Designing a nanobody against a Bacillus DUF3219 family protein

This site posed a problem of mixed chemistry. It was a largely helical surface with leucines, valines and aromatic rings lying among amides and carboxylates. A binder had to cover the greasy parts while still offering partners to the polar groups it shut away from water.

The target was a DUF3219 family protein from Bacillus: MALHDTDKIDLVSTDNNNEDIVYLTIFDALDWEDEGEHTLLLQDKINTYLTFIENGEIYDTVPELIGKAKFVIRVIAKHELNEYGTQFYHLVRDQLHGAGYGLQFNQRTPNNN

The starting design was a 122-residue nanobody: QVQLQESGGGLVQAGGSLRLSCAASGNIVLARGFGWYRQAPGKERELVAGITIRGSTNYADSVKGRFTISRDNAKNTVYLQMNSLKPEDTAVYYCAVAIHAGEGGGGSKLYWGQGTQVTVSS

A model of the two together, with the target as the first chain:
């Protein structure tokens, strides 16, 4: 799964401790050398994920999610954020909250398997 | 708060040109796309042109080949270049941005500008 596949959903899962929470996960392997391209891909991918929820396709694909209360976009990133990436995610979190969505960012460590 | 401000309208003779601008303020980082709509007196508001974040465009049949929508990502500004204007193009033109409405909201929510008058005299 790659961030360049902006028309695809990488992973859908539920929270182990709260089954009402649904994670839609983006795997982000890009570093922040090309900040403009990186954020454009993230914008596209996030919009794909939100459309998947809002048009009901998620329920056609994973019927077990019907009735769930909370959708959270989760980004699992290979590289740490720089200042540009940090500001980008601040704006993303703010806008997602306005639409009732959560945002979670986790950096994957090299030895975390 | 998302706010949109149109400019560039006015009076022009048939065959002339105008360029409309729409400046967006507020957080639009996840906008799905932008559009220009118009509403003539006694008619319903209709889509004239749309542009997605990646730059794909769509036009009403009545304006194809005459109007061009474009976007400056760095300035959060959307433009409508209107060429070969006809009296039938006379309307108030509105800029809109589509933002996700959230689960259960039926898709996108549109945020609108205040509109700018375009009048095309014969």
């Amino acid at each position: 799964m790659a961030l360049h596949d902006t028309d695809k959903i990488d992973l859908v899962s539920t929270d182990n401790n709260n089954e009402d929470i649904v994670y839609l996960t983006i795997f982000d392997a890009l570093d922040w050398e090309d900040e403009g391209e990186h954020t454009l891909l993230l914008q596209d991918k996030i919009n794909t994920y939100l459309t998947f929820i809002e048009n009901g396709e998620i329920y056609d694909t994973v019927p077990e999610l019907i009735g769930k209360a909370k959708f959270v976009i989760r980004v699992i990133a290979k590289h740490e954020l720089n200042e540009y990436g940090t500001q980008f995610y601040h704006l993303v979190r703010d806008q997602l909250h306005g639409a009732g969505y959560g945002l979670q960012f986790n950096q994957r460590t090299p030895n975390n398997n | 708060q998302v706010q949109l401000q149109e400019s560039g309208g006015g009076l022009v003779q048939a065959g002339g040109s105008l360029r409309l601008s729409c400046a967006a303020s507020g957080n639009i980082v996840l906008a799905r796309g932008f559009g220009w709509y118009r509403q003539a007196p006694g008619k319903e508001r209709e889509l004239v042109a749309g542009i997605t974040i990646r730059g794909s465009t769509n036009y009403a049949d009545s304006v194809k080949g005459r109007f061009t929508i474009s976007r400056d990502n760095a300035k959060n500004t959307v433009y409508l270049q209107m060429n070969s204007l006809k009296p039938e193009d006379t309307a108030v033109y509105y800029c809109a941005v589509a933002i996700h409405a959230g689960e259960g909201g039926g898709g996108s929510k549109l945020y609108w500008g205040q509109g700018t008058q375009v009048t095309v005299s014969s």

All structures and binding effects here were predicted by computer, and none was measured. Numbering runs sequentially along each chain, without an antibody scheme. A script chose the mutations, and each mutant was compared with its parent, the best design up to that point.

At the start, the binder's CDR1 residues N27, V29 and L30 lay against the target's F88 to L96 stretch, with V29 and L30 also reaching target Q43 and I46, respectively. R54 in CDR2 formed a salt bridge with target D44. In CDR3, H100 hydrogen-bonded to target N47 and E54, and E103 rested on target I53 and F71.

According to the prediction, the I28F/I99V/G107S mutant bound worse than the parent. In CDR1, I28 had only grazed target Q95, as had I99 in CDR3, while G107 had brushed target E54. The mutant could not be placed reliably on the target. Such faint contacts did not explain the result, and no single mutation could be blamed.

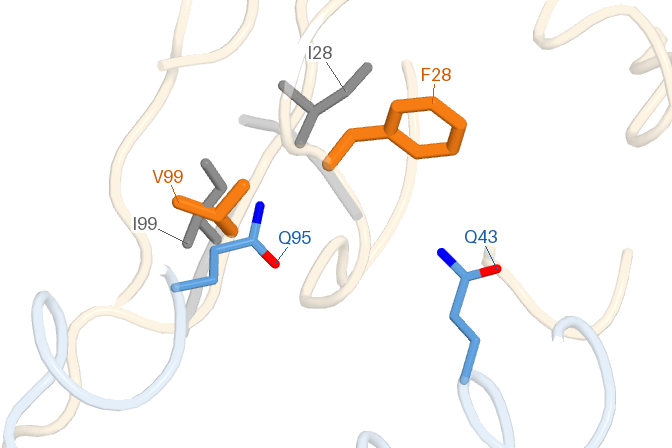
I28F and I99V near target Q43 and Q95, with old side chains in gray, new ones in orange and target residues in blue. Only one of the repeated predictions is pictured each time, with dashes for its possible hydrogen bonds; the text counts only contacts that most of the models share.

A101I/G102Y/E103V, applied to CDR3, yielded a looser binder in the model. A101 and G102 had made only glancing contacts, both of them with target E54, whereas E103 had packed on target I53 and F71 and bonded through its backbone to target Y101. No dependable complex emerged. Adding bulk while removing a flexible glycine may have disturbed the loop, though these effects could not be separated.

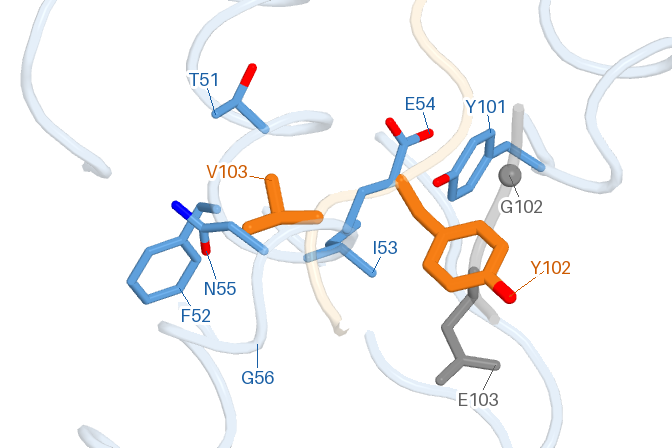
G102Y and E103V laid onto the earlier design's pose, near target I53, E54 and Y101.

L30I was predicted to leave the binder less able to bind the target. L30 had nestled among target I46, V92, Q95 and L96, with a backbone hydrogen bond to Q95, and the mutant's placement was uncertain. Isoleucine is about as greasy as leucine but branches closer to the backbone, so shape may have mattered in this particular setting.

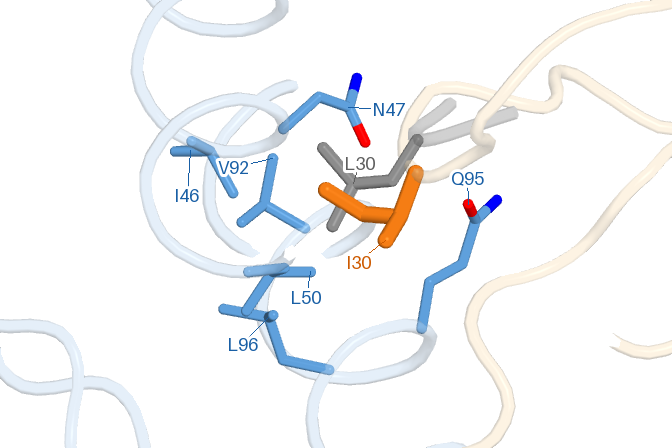
L30I among target I46, V92, Q95 and L96.

The R32D/R54W/A101N mutant was expected to bind less tightly than the parent. R32 in CDR1 had skimmed target N47 and T51, and A101 had skimmed target E54, but R54 had packed on target L40 and paired with D44. No trustworthy pose was found. Trading two positive charges for a carboxylate and a neutral ring plausibly suited this acidic surface poorly.

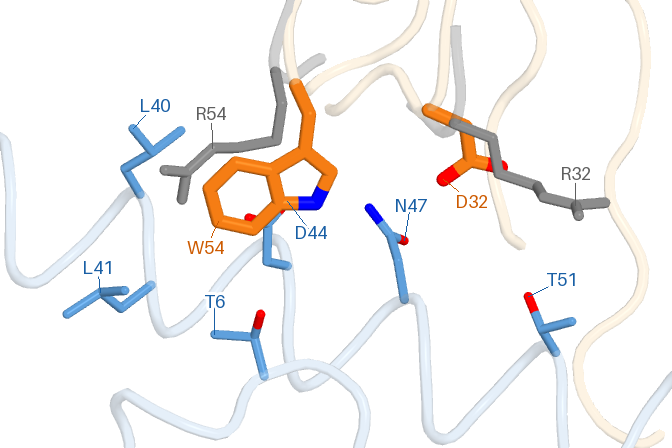
R54W and R32D laid onto the earlier design's pose, near target L40, D44, N47 and T51.

V29T gave a worse predicted binder. V29 had packed against target F88, L91, V92 and Q95, with its backbone bonded to Q43. Threonine keeps valine's shape but swaps a methyl for a hydroxyl, which can be costly to bury. With no reliable model of the mutant complex, that remained a guess, and one limited to this parent.

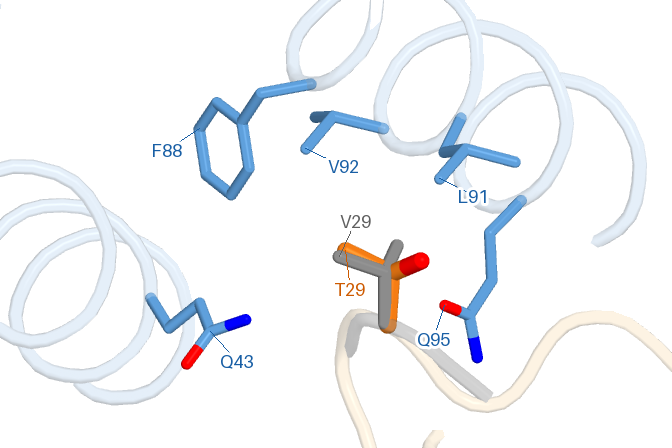
V29T beside target Q43, F88, L91, V92 and Q95.

By prediction, the E103L mutant bound better than the parent. The glutamate had lain on target I53 and F71 with a backbone bond to Y101, and the leucine packed on the rings of F71 and Y101. An uncharged side chain probably suited those nonpolar neighbours better, even though binder N27 lost its backbone bond to target Q95. This mutant became the parent.

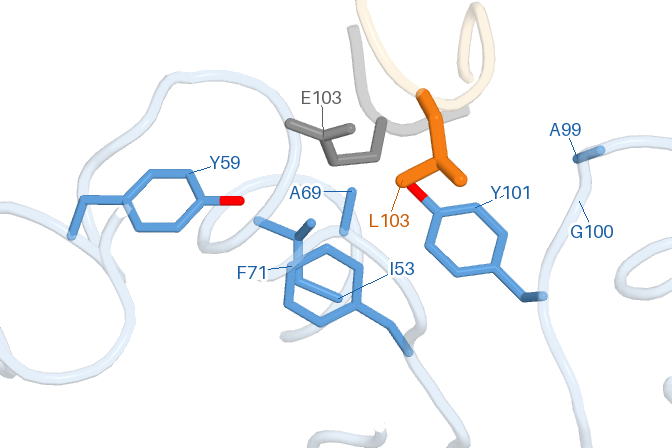
E103L near target I53, F71 and Y101.

Applying A31Y yielded a binder computed to be about equivalent to the parent. In this CDR1 position, alanine had scarcely reached target N47, while tyrosine bonded to it through the backbone. Binder R32 gained a salt bridge to target E54, but binder N27 and L30 lost hydrogen bonds to target L91 and N47, respectively. The gains and losses may have cancelled, and the parent stayed.

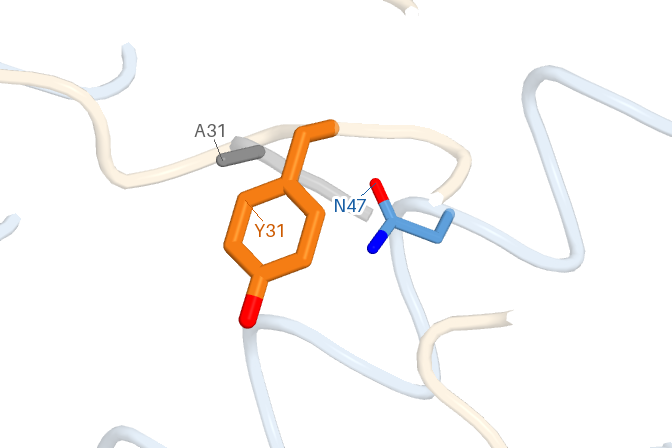
A31Y next to target N47.

R54I was predicted to leave the binder far less able to bind. In this parent, R54 formed salt bridges with target E37 and D44 and packed on L40. Isoleucine offered neither the charge nor the reach, and the mutant found no convincing position on the target. As a single mutation, it gave direct evidence that the arginine mattered, most likely through charge pairing.

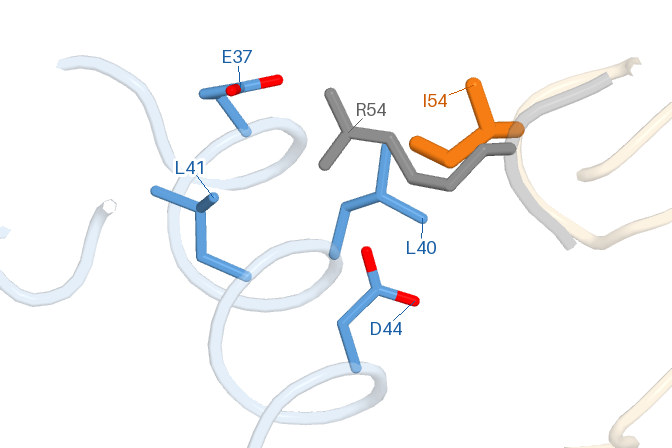
R54I laid onto the earlier design's pose, near target E37, L40 and D44.

The R32K mutant was expected to bind more tightly than the parent. Arginine had hydrogen-bonded to target T51, whereas lysine merely grazed N47. Elsewhere, binder A31 took over from L30 in making a backbone bond to target N47, and R54 gained a bond to target T6, while some packing was lost. The lysine's own contacts did not explain the gain, which may have come from neighbouring residues settling differently. R32K was carried forward.

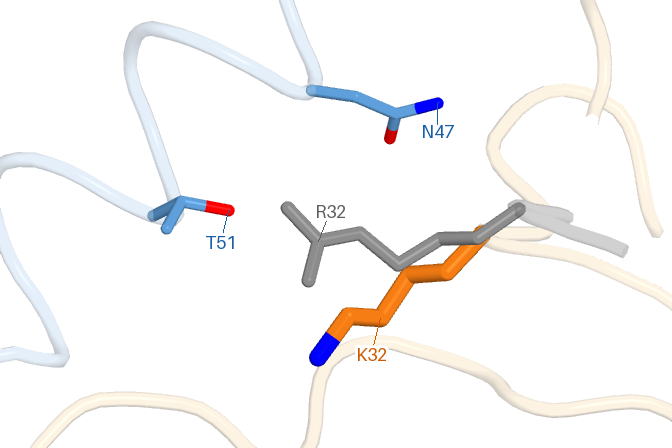
R32K near target N47 and T51.

N27A/I28L/L103M gave a far worse predicted binder. Alanine could not keep N27's hydrogen bond to the backbone of target L91, and lay on Q95 instead. L28 made a backbone bond to target Q43, and M103 sat on target I53 and E54 where leucine had touched A69 and F71. Meanwhile binder V29 lost target F88, and L30 lost I46 and V92. This loosening of CDR1 was a plausible cause, though it could not be pinned on one mutation.

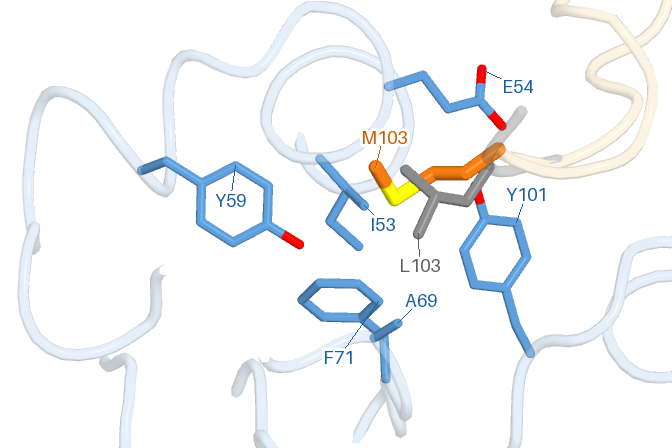
L103M near target I53, E54, A69 and F71.

According to the model, the N27V mutant bound far worse than the parent. Asparagine had both packed on target L91 and hydrogen-bonded to its backbone, and with valine no credible pose remained. Valine is similar in size but has no amide, which suggested that this bond helped hold CDR1 in place. The preceding alanine mutant fitted that reading.

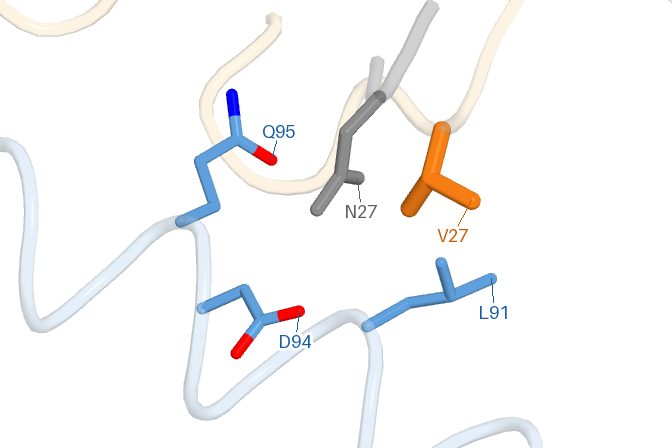
N27V laid onto the earlier design's pose, near target L91, D94 and Q95.

I28T/V29F, applied to the parent, yielded a looser binder by prediction. T28 stayed at the margin, as isoleucine had. F29 kept the backbone bonds to target Q43 and Q95, but its packing moved off L91 and Q95 toward Q43 and I46. Binder N27 lost its hold on target L91, and L30 lost target I46. The ring may have been too large, displacing its neighbours, although it was not tested alone.

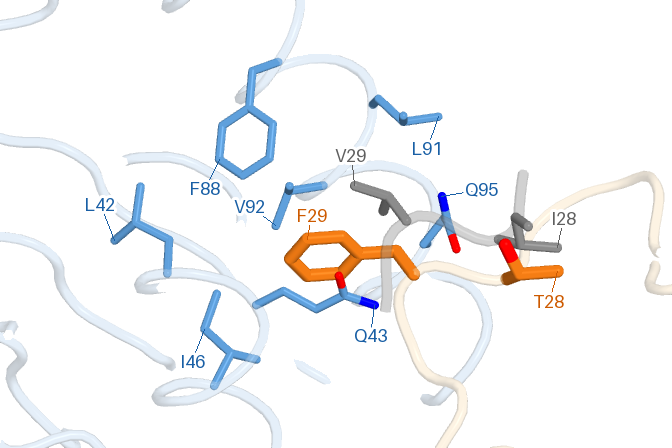
V29F and I28T near target Q43, I46, F88, L91 and Q95.

I28D/L30M/G107R was predicted to leave the binder far less able to bind. I28 and G107 had been peripheral, near target Q95 and E54, while L30 had filled the patch around target I46, V92 and L96. The complex could not be modelled with confidence. A flexible methionine might have filled that patch less well, but either new charge could also have been responsible.

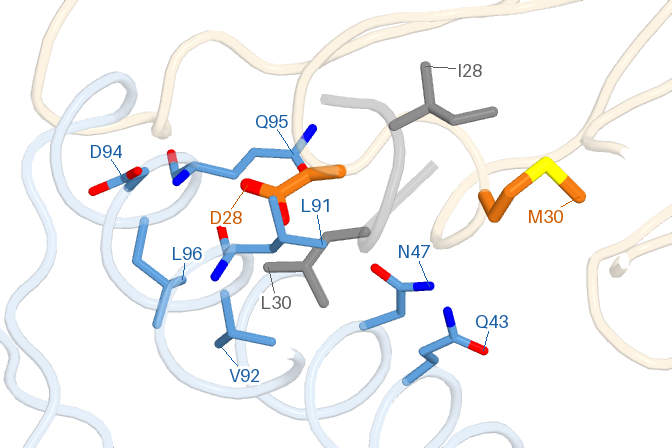
L30M and I28D laid onto the earlier design's pose, near target Q43, V92, Q95 and L96.

The V29H/H100R/L103T mutant was expected to bind far less tightly than the parent. V29 had covered target F88, L91 and V92, H100 had bonded to target N47 and E54 while lying on L50, and L103 had touched target A69 and F71. No reliable pose survived. Two nonpolar contacts had become more polar and a compact ring had become a long cation, so there were several possible causes.

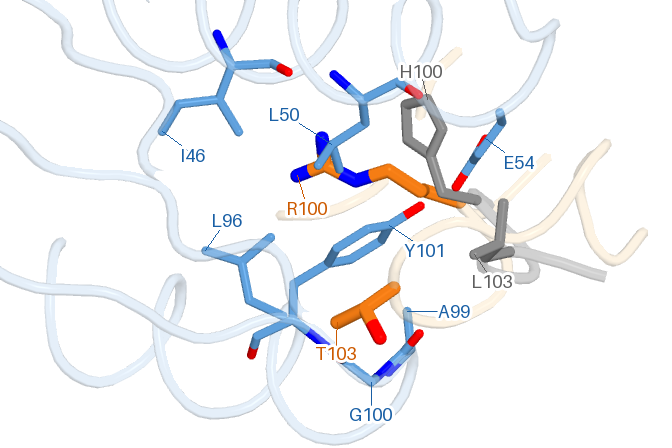
H100R and L103T laid onto the earlier design's pose, near target L50, E54 and Y101.

V29T/L30I gave a better predicted binder. T29 kept valine's backbone bonds to target Q43 and Q95 and still packed on F88 and L91, though no longer on V92 or Q95. I30 retained target I46, V92 and the backbone bond to Q95, trading L96 for Q43, and binder N27 gained packing on target Q95. Each mutation had been unfavorable alone in the starting design. They may have complemented each other, or E103L and R32K may have changed what CDR1 could accommodate. Both were kept in the new parent.

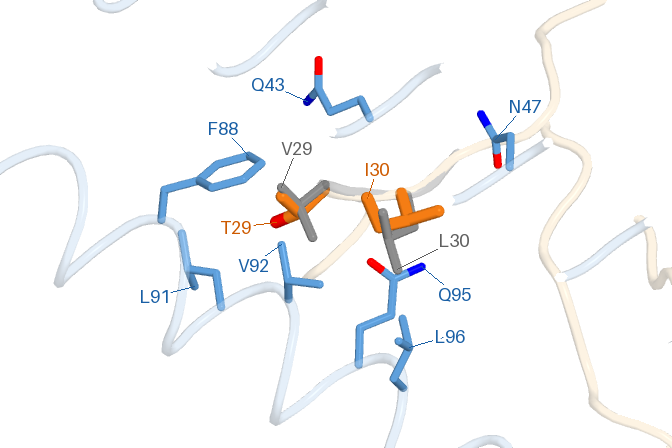
L30I and V29T near target Q43, F88, L91, V92 and Q95.

By prediction, the T29D/R54S mutant bound far worse than the parent. T29 had rested on target F88 and L91, and R54 had paired with target D44. The mutant had no dependable placement. Aspartate would have put a charge against nonpolar residues while serine removed the salt bridge, and the earlier R54I result suggested that losing the arginine could have been enough.

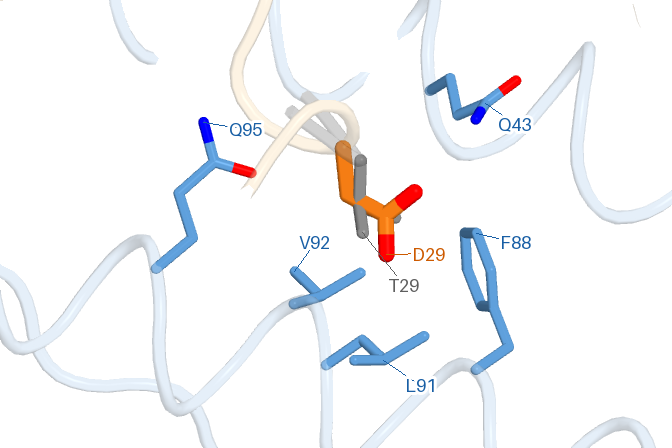
T29D laid onto the earlier design's pose, near target Q43, F88, L91 and V92.

Applying I28T/A31Y/A98E yielded a tighter binder in the model. T28 grazed target Q95 as isoleucine had, Y31 kept alanine's backbone bond to target N47, and position 98 in CDR3 made no lasting contact before or after. Binder N27 regained a backbone bond to target Q95 as T29 lost one, and H100 shed some packing. These contacts did not explain the improvement, and A31Y alone had been about neutral in an earlier parent. All three mutations were kept.

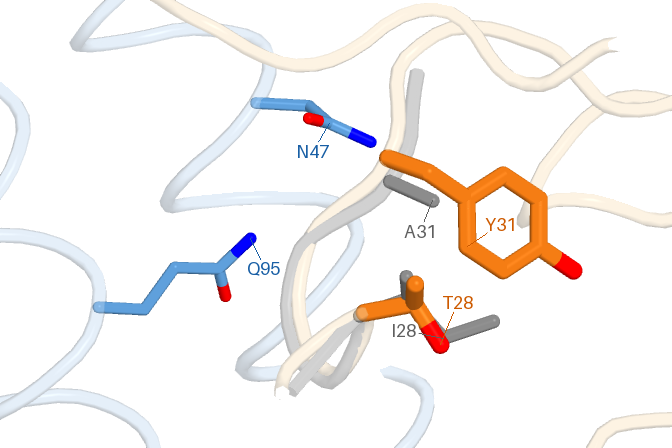
A31Y and I28T near target N47 and Q95.

That mutant was the best design overall, carrying I28T, V29T, L30I, A31Y, R32K, A98E and E103L. It was predicted to bind far better than the start, with a confidently modelled interface.

Its sequence was: QVQLQESGGGLVQAGGSLRLSCAASGNTTIYKGFGWYRQAPGKERELVAGITIRGSTNYADSVKGRFTISRDNAKNTVYLQMNSLKPEDTAVYYCAVEIHAGLGGGGSKLYWGQGTQVTVSS

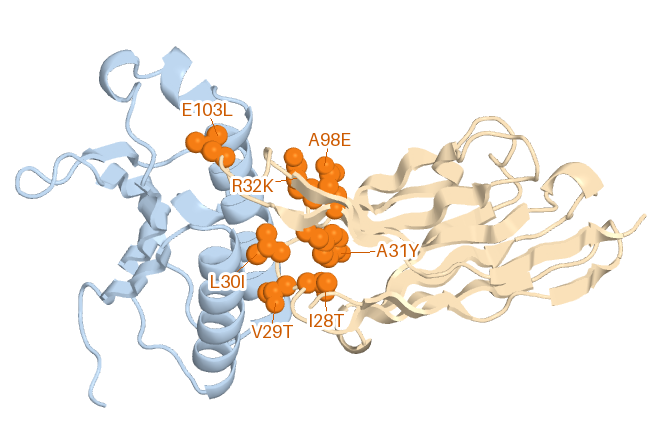
The final complex, with the target in pale blue, the binder in pale orange and side chains that differ from the start as orange spheres.

For this target, the predictions favored a closely fitted CDR1. That meant asparagine at binder position 27 to bond with the backbone of target L91, a small branched residue at 29 over target F88 and L91, and a branched aliphatic residue at 30 against target I46 and V92. Threonine and isoleucine were favored at 29 and 30 only as a pair in a later parent, so these positions are best judged together. Backbone bonds from this loop to target Q43, N47 and Q95 completed the fit.

Beyond CDR1, the predictions favored arginine at binder position 54 to pair with target D44, and lysine over arginine at 32. They preferred leucine to glutamate at 103, although its partners shifted and it finished against target I53 and E54. Binder H100 maintained its bonds to target N47 and E54, but was never mutated alone. The clearest things to avoid were removing the amide at 27 or the positive charge at 54. Bulky or charged residues at 29 also looked unfavorable, though that evidence came only from combined mutations.